User: The target is gliding motility lipoprotein GldH from Bacteroidota.

Target sequence: MTNFLRLFFVVIGISLFSCDKNRVYDTYQTVPLVGWHKDSVMSFNLKNVDTITNYNLFINLRADQNYPYNNLFLETTISFPYGKEIVDTLEYKMAHPDGRLLGQGTGSLKESKLWLREEVRFPEQGQYTLKIKQLMRAQGEIEPLEYLPGITEIGVRIEQVTP

Starting nanobody: QVQLQESGGGLVQAGGSLRLSCAASGRTDEIYAMGWFRQAPGKEREFVAAIDYDFESIKYVDSVKGRFTISRDNSKNTVYLEMNSLKPEDTAVYYCGASTRFLRSLRDLRGYKYWGQGTQVTVSS

The two are predicted to dock like this:
């Protein structure tokens, strides 16, 4: 086989392997079957990020037919290596008006990829953490729901943004 | 709470340059992001450029990439928009916006709670 043909096959092989390049972090944690407790914090140590590249951040979740609400309120905390913390409350639509869950999948389990941040840098060198907790309340209640049913897994996904 | 003052607009020939400034005052320690938006006659306000204070992310609308530069001077609580190679299509009122909340997207004008009064930029052919 000529050197040209060998180079051609190597280039083709490299191209096939590059289809997953944008995904740099994709991790789920399991929610207990009793539900997602109001004090249960899902913590993610972010990896494979540098200080120069822009990234897209997502919250991934899996929900089943026991999820009873049309929305989901989450509190996120991003802890920076040098000690800065950013806390915010997010609201996501979870279901159609008739109660059927949004998301992708067959059967009772639906996966959703929810935007968290678009095109951000991680400007500090070191360990970042992302903590997620549920902030759902029952209708008319001031207190948070003690156990949120129907979320089976919660995850964080980071994608590299190419120029 | 947060007050914004734009300056630096004016009339310029096509191909020319302008530098816009947006000075923030009041509770400036609560600002998470600042951005520039513009509104041409008969059009809706559109995103131009923004900078995130915490992640230091910078975003531009495609039509200004390579021509406009957003930058920040923390000591003066001021954000700048350097506009080079100006075109007649850049003619608009330019508004400075600020957010005191975490923004999912710097491009979404609905996330900016505080606005300046605007400064006119006119690019003649």
């Amino acid at each position: 086989m000529t050197n040209f043909l060998r180079l051609f096959f190597v280039v083709i092989g490299i191209s096939l392997f590059s289809c997953d390049k944008n995904r740099v972090y994709d991790t789920y944690q399991t929610v207990p079957l009793v539900g997602w407790h109001k004090d249960s914090v899902m913590s993610f140590n972010l990896k494979n990020v540098d200080t120069i590249t822009n990234y897209n951040l997502f919250i991934n979740l899996r929900a089943d037919q026991n999820y009873p609400y049309n929305n989901l309120f989450l509190e996120t905390t991003i802890s920076f290596p040098y000690g800065k913390e950013i806390v915010d409350t997010l609201e996501y639509k979870m279901a159609h008006p008739d109660g059927r869950l949004l998301g992708q999948g067959t059967g009772s389990l639906k996966e959703s990829k929810l935007w968290l941040r678009e095109e951000v840098r991680f400007p500090e060198q070191g360990q970042y953490t992302l903590k997620i907790k549920q902030l759902m309340r029952a209708q008319g209640e001031i207190e948070p729901l003690e156990y949120l049913p129907g979320i089976t897994e919660i995850g964080v996904r980071i994608e590299q943004v190419t120029p | 709470q947060v007050q914004l003052q734009e300056s630096g607009g004016g009339l310029v020939q096509a191909g020319g340059s302008l530098r816009l400034s947006c000075a923030a005052s009041g509770r400036t320690d609560e600002i998470y992001a600042m951005g520039w938006f513009r509104q041409a006659p008969g059009k809706e306000r559109e995103f131009v450029a923004a900078i995130d204070y915490d992640f230091e992310s910078i975003k531009y609308v495609d039509s200004v990439k390579g021509r406009f530069t957003i930058s920040r001077d923390n000591s003066k609580n001021t954000v700048y928009l350097e506009m080079n190679s100006l075109k007649p299509e850049d003619t608009a009122v330019y508004y400075c916006g600020a957010s005191t909340r975490f923004l999912r997207s710097l491009r979404d004008l609905r996330g900016y709670k505080y606005w300046g009064q605007g400064t006119q930029v006119t690019v003649s052919s």

Expert: All structures and outcomes here are computed predictions, not measurements.

User: Round 1 is S105Q in the binder's CDR3. S105 rests against target E118 and hydrogen-bonds to it. Is the change favourable or unfavourable?

Expert: Unfavourable, by prediction, so the starting design remains the parent. The variant cannot be placed reliably on the target, which leaves the cause open.

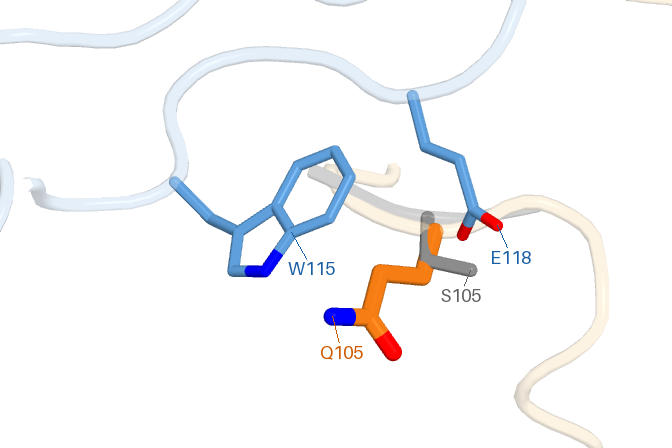
S105Q near target W115 and E118, with the old side chain gray, the new one orange and target residues blue. Throughout, dashed lines are the polar contacts of just the one model drawn; the text follows the consensus of the predictions, so the two can differ.

User: Round 2 pairs D52H in CDR2 with R101E in CDR3. D52 forms a salt bridge with target R117, while R101 has no lasting contact. Is predicted affinity intact?

Expert: No, predicted affinity drops, and the parent stays. No dependable pose emerges. Losing the salt bridge may matter, but the two changes cannot be separated.

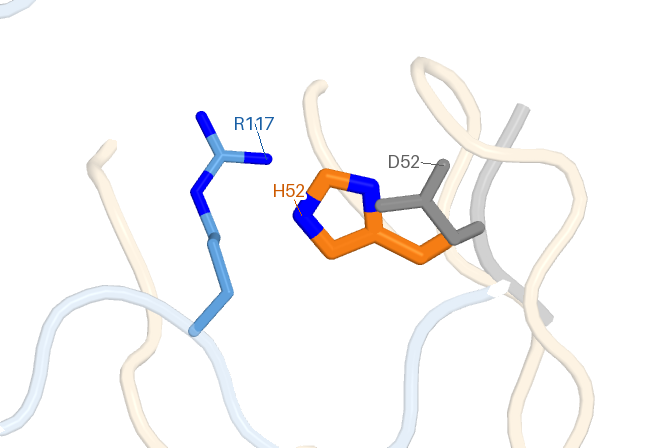
D52H beside target R117.

User: Round 3 is F102Y in CDR3. F102 lies against target D88, L90, L116 and R117. Can I order it without expecting to lose binding?

Expert: Yes, binding is predicted to improve greatly, and F102Y joins the parent. Y102 keeps that packing and adds a hydrogen bond to the target's L116 backbone. Binder R104 gains a salt bridge with target E118, and binder K59 trades its bridge with target E119 for a hydrogen bond to target N54. The ring seems to suit this patch, but which new contact explains the gain is uncertain.

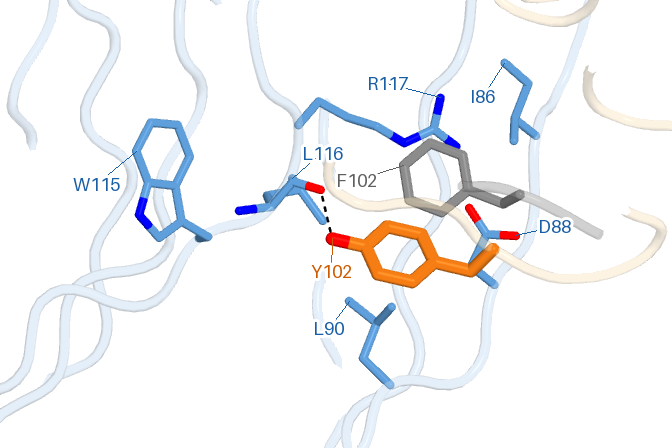
F102Y among target D88, L90, L116 and R117.

User: Round 4 is K113N, at a CDR3 position with no persistent target contact. Is the variant predicted to bind more tightly than the parent?

Expert: Yes, much more tightly in the model, so K113N is carried forward. N113 makes no persistent contact either. Binder D54 picks up packing and a salt bridge with target K84, so the effect may be indirect, but the contacts do not explain its size.

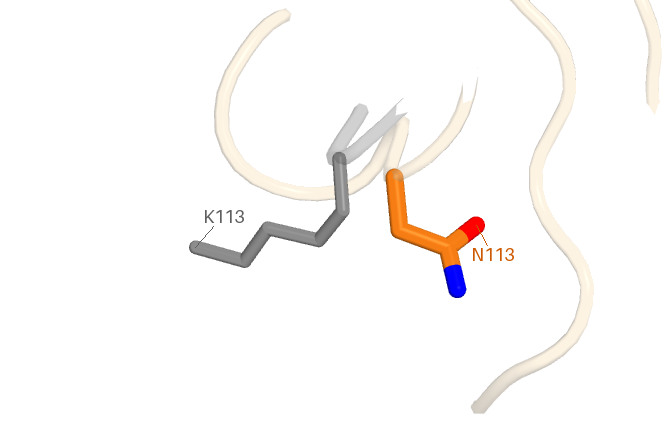
K113N, with no target residue near enough to draw.

User: Round 5 combines Y102D and S105H. Y102 covers target D88, L90, L116 and R117, and S105 touches target E118. Favourable or unfavourable?

Expert: Strongly unfavourable in the prediction, so neither is kept. There is no trustworthy pose to inspect. Replacing a ring with a negative charge beside target D88 could hurt, though S105H may contribute.

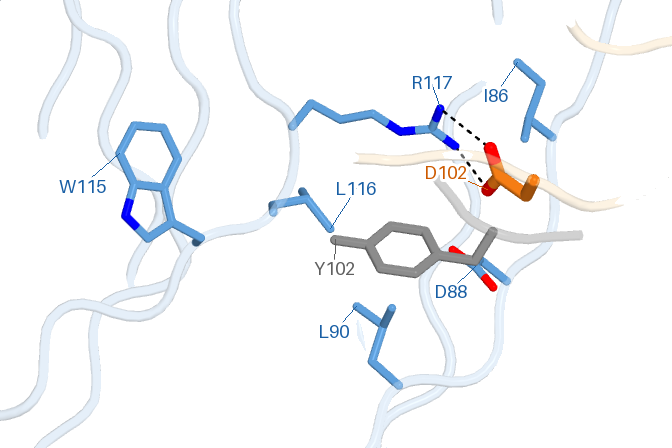
Y102D with target D88, L90, L116 and R117.

User: Round 6 brings Y32R in CDR1 and D54Y in CDR2. Y32 has no regular contact. D54 meets target K84 through packing, a salt bridge and a backbone hydrogen bond. Does modelled affinity stay the same?

Expert: No, modelled affinity increases, and both changes enter the parent. R32 forms a salt bridge with target D88 and a hydrogen bond to the target's V87 backbone, despite sitting near the like charge of target R117. Y54 gives up the salt bridge, keeps the backbone bond and lies against target F80, K84 and I86. Binder L103 also gains a backbone hydrogen bond to target R117. The new charge pair, the broader hydrophobic contact or both could be responsible.

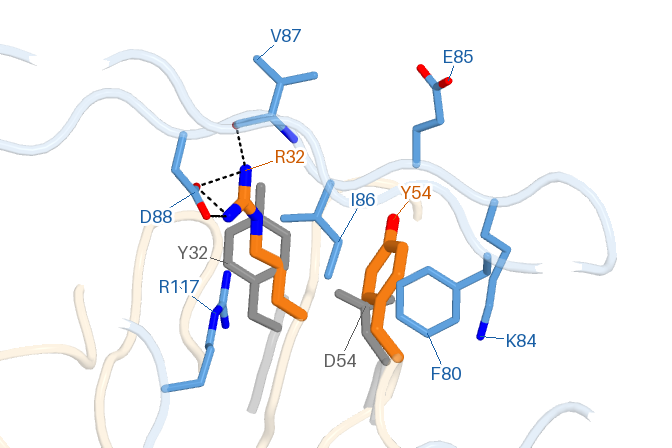
D54Y and Y32R with target F80, K84, I86, V87, D88 and R117.

User: Round 7 is S57T in CDR2, where serine hydrogen-bonds to the backbone of target R121. Can I order it without expecting a loss?

Expert: Yes, binding is expected to hold steady, though the parent keeps S57. T57 makes the same bond, probably because it also has a hydroxyl. Binder E56 gains a salt bridge with target R121, to no clear benefit.

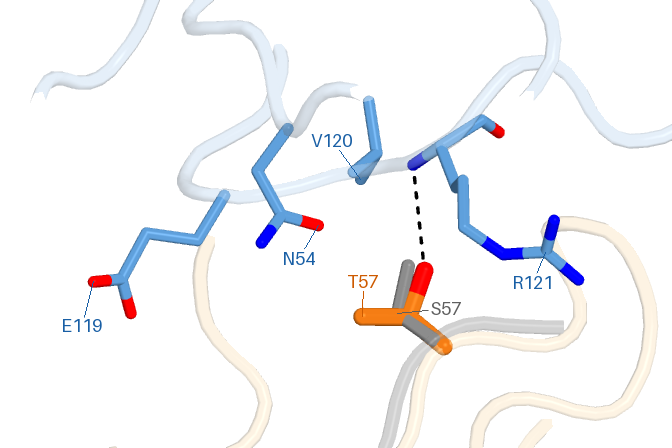
S57T near target N54, E119, V120 and R121.

User: Round 8 is Y102E, replacing the ring that spans target D88, L90, L116 and R117. Is predicted binding tighter than the parent's?

Expert: No, predicted binding is weaker, so Y102 stays. E102 reaches only target D88 and L90. Binder R104 loses its salt bridge with target E118, although binder S105 gains a hydrogen bond there. Reduced packing and an acid next to target D88 are the likely costs.

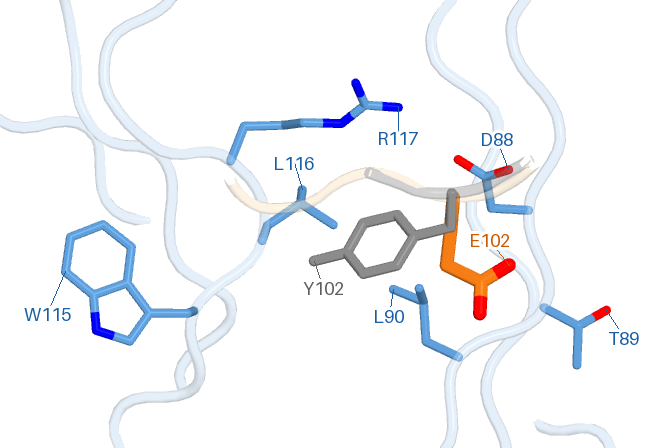
Y102E among target D88, L90, L116 and R117.

User: Round 9 is Y53L in CDR2. Y53 only grazes target K84. Is this favourable or unfavourable?

Expert: Neither; the prediction looks neutral, and the parent stands. L53 grazes the same residue, while binder K59 loses its hydrogen bond to target N54. Position 53 seems peripheral.

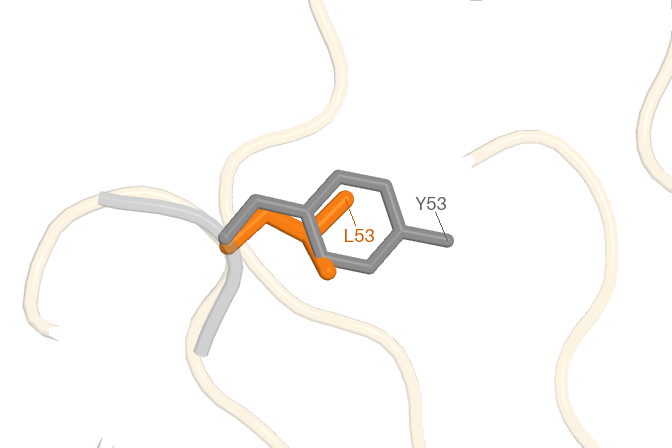
Y53L, with no target residue within drawing range.

User: Round 10 joins F55L in CDR2 with Y102K. F55 nestles against target F80, I86, R117, V120 and R121, and Y102 against target D88, L90, L116 and R117. Is computed affinity preserved?

Expert: No, computed affinity falls sharply, and the pair is dropped. The pose is too uncertain to read. Removing two well-packed rings probably costs much of the interface, but their shares are unknown.

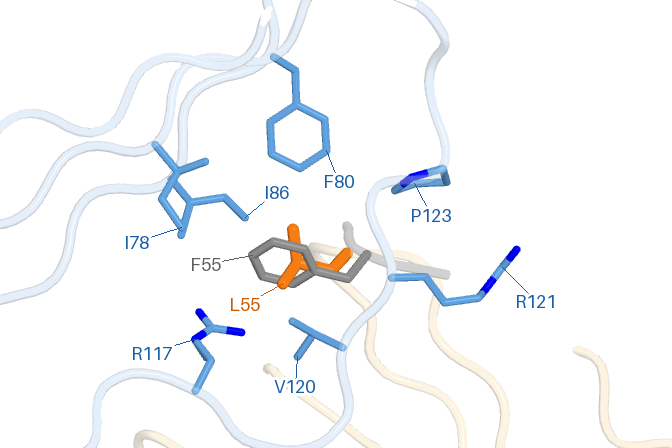
F55L with target F80, I86, R117, V120 and R121.

User: Round 11 is the reversal Y102F. Besides its packing, Y102 hydrogen-bonds to the target's L116 backbone. Can I order this and expect to keep binding?

Expert: Yes, predicted binding holds steady, and the parent retains Y102. F102 loses the hydrogen bond but keeps the packing, and binder R104 now touches target R117. Despite the large gain in round 3, the hydroxyl looks dispensable in this parent, perhaps because of the changes adopted since. The ring appears to matter more.

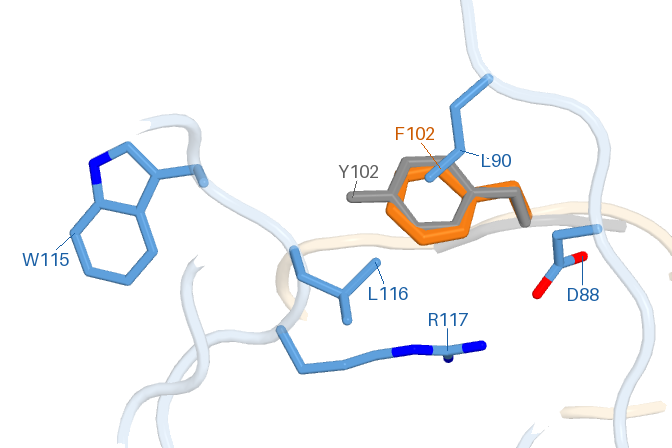
Y102F beside target D88, L90, L116 and R117.

User: Round 12 is R107F in CDR3. R107 forms a salt bridge with target E119. Does the modelled variant bind more tightly than the parent?

Expert: No, modelled binding is essentially unchanged, so R107 stays. F107 leans on target E118, to which binder S105 gains a hydrogen bond. Binder K59 leaves target N54 and takes over the bridge with target E119, which may compensate.

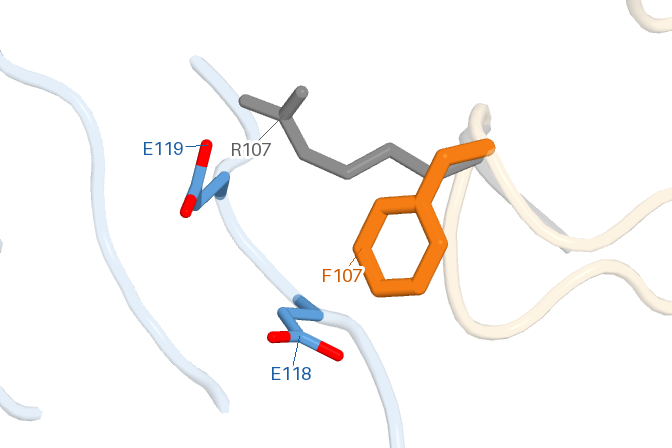
R107F near target E118 and E119.

User: Round 13 is L103Q in CDR3. L103 hydrogen-bonds through its backbone to target R117. Is the change favourable or unfavourable?

Expert: Neither; it is predicted to be neutral and is not adopted. Q103 keeps the bond, though binder Y54 loses contact with target F80. A backbone bond probably depends little on the side chain.

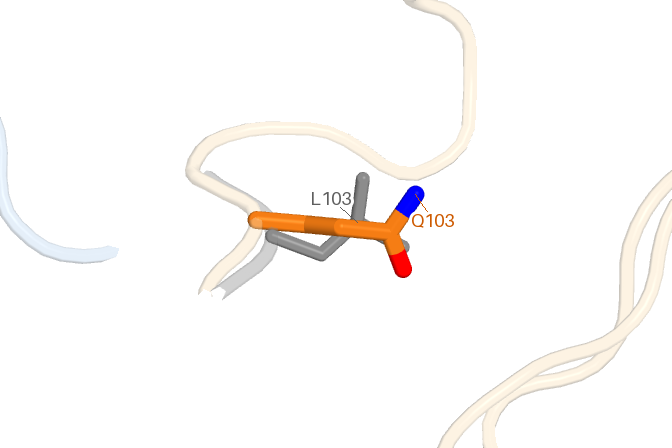
L103Q, with no target residue close enough to show.

User: Round 14 combines Y102L and R104N in CDR3. Y102 covers target D88, L90, L116 and R117. R104 rests on target W115 and meets target E118 through a salt bridge and a backbone-to-backbone hydrogen bond. Does predicted affinity survive intact?

Expert: No, predicted affinity drops steeply, and the parent stays. L102 touches only target D88 and L90. N104 keeps the backbone pairing and bonds to the target's L116 backbone, but loses the W115 packing and the salt bridge. Binder K59 replaces binder R107 in bridging to target E119. Both smaller side chains cover less surface, a plausible cause, though neither is tested alone.

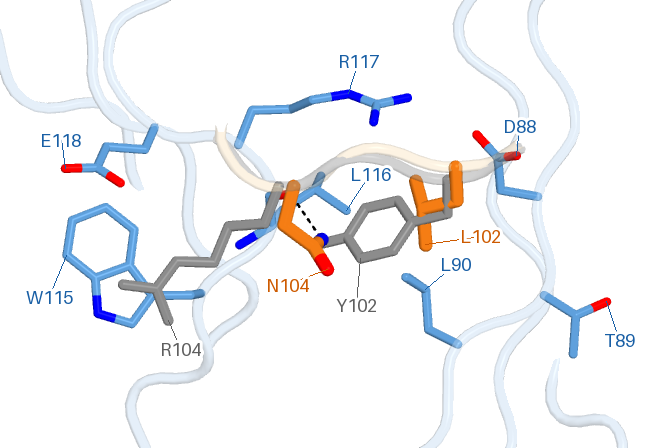
Y102L and R104N with target D88, L90, W115, L116, R117 and E118.

User: Round 15 pairs L103Y with R107T. L103 has the backbone bond to target R117, and R107 the salt bridge with target E119. Can I order it without expecting weaker binding?

Expert: Yes, binding is expected to stay level, and the parent is unchanged. Y103 keeps the backbone bond, while T107 makes no lasting contact. Binder K59 again swaps its bond to target N54 for a bridge with target E119, possibly covering the loss.

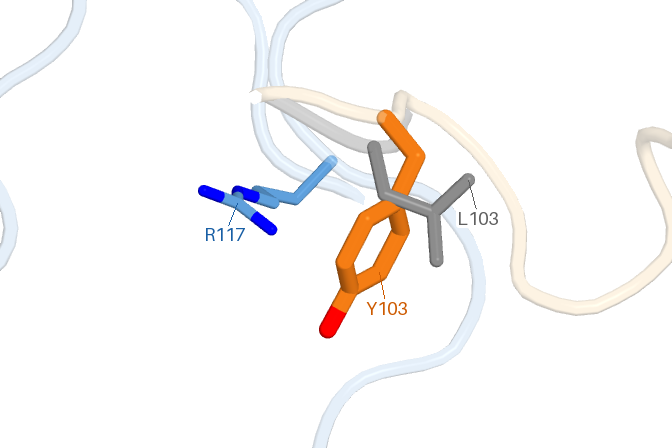
L103Y beside target R117.

User: Round 16 is F55L with S57Y. F55 contacts target F80, I86, R117, V120 and R121, and S57 bonds to the target's R121 backbone. Is computed binding tighter than the parent's?

Expert: No, computed binding is far weaker, so neither is kept. L55 no longer reaches target R117 or R121, and Y57 exchanges the hydrogen bond for packing against target E119 and V120. Binder Y54, E56 and L103 lose contacts with target F80, P123 and R117, respectively. Shrinking one side chain while enlarging another may unsettle the loop's fit.

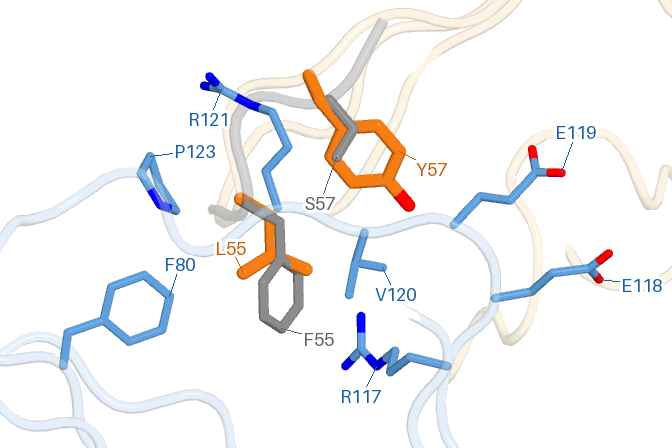
F55L and S57Y with target F80, R117, E119, V120, R121 and P123.

User: Round 17 is R107K, at the arginine that pairs with target E119. Favourable or unfavourable?

Expert: Neither; it looks neutral in the model, and R107 remains. K107 merely brushes target E118. Binder K59 loses its bond to target N54 and its packing against target E119, but forms a salt bridge with the latter, which again may compensate.

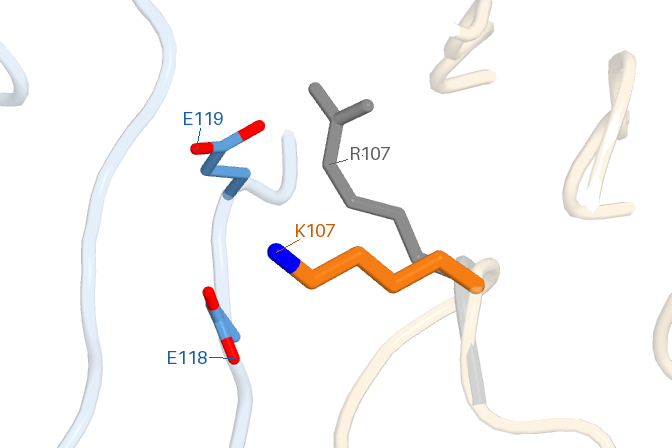
R107K near target E118 and E119.

User: Round 18 combines R32G and F55Y. R32 engages target D88 and the V87 backbone, while F55 sits against target F80, I86, R117, V120 and R121. Is predicted affinity intact?

Expert: No, predicted affinity drops, and the parent stands. G32 has no stable contact, Y55 keeps the ring's partners, and binder Y54 loses target F80. That points toward the missing arginine, although the added hydroxyl cannot be ruled out.

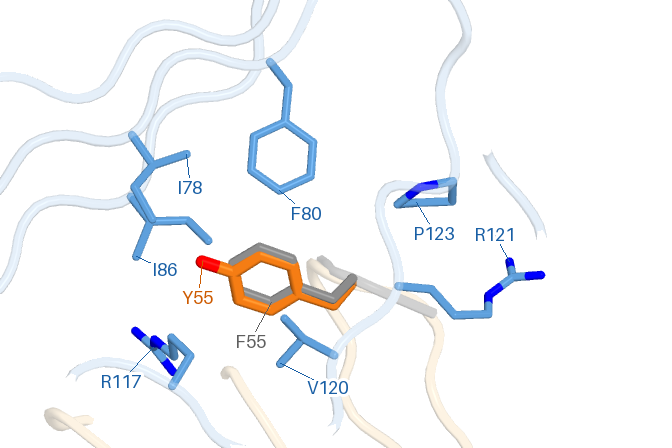
F55Y among target F80, I86, R117, V120 and R121.

User: Which design is best overall, and what does this target want from a binder?

Expert: The best carries Y32R, D54Y, F102Y and K113N, and is predicted to bind far better than the start.

Final sequence: QVQLQESGGGLVQAGGSLRLSCAASGRTDEIRAMGWFRQAPGKEREFVAAIDYYFESIKYVDSVKGRFTISRDNSKNTVYLEMNSLKPEDTAVYYCGASTRYLRSLRDLRGYNYWGQGTQVTVSS

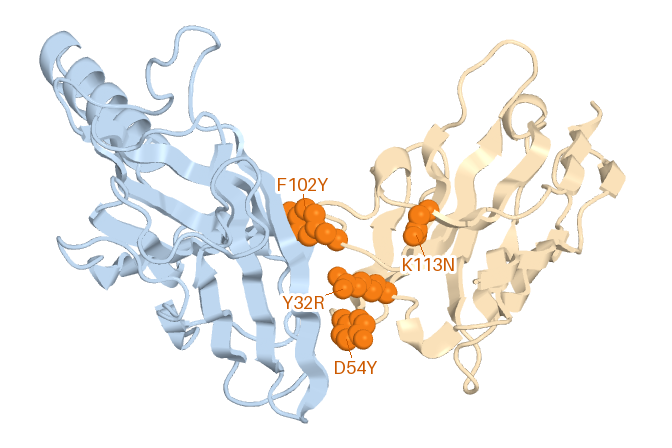
The final complex, with the target pale blue, the binder pale orange and side chains that differ from the start as orange spheres.

The predictions favour aromatic packing across the target's strands, supported by charge pairs and backbone hydrogen bonds. The clearest case is binder position 102, where tyrosine or phenylalanine spans target D88, L90, L116 and R117. They also favour F55 against target F80, I86 and V120, R104 at target W115 and E118, and R32 and Y54 facing target D88 and F80, respectively, though all that evidence comes from paired changes. A small hydroxyl side chain suits binder position 57, serine suits 105, and asparagine is favoured at 113 for unclear reasons.

Binder positions 53, 103 and 107 tolerate the replacements tried, without gain. The predictions argue against an acid or other non-aromatic residue at 102 and a larger side chain at 105, and against combinations that remove the ring at 55, the acid at 52 or the arginine at 32 or 104.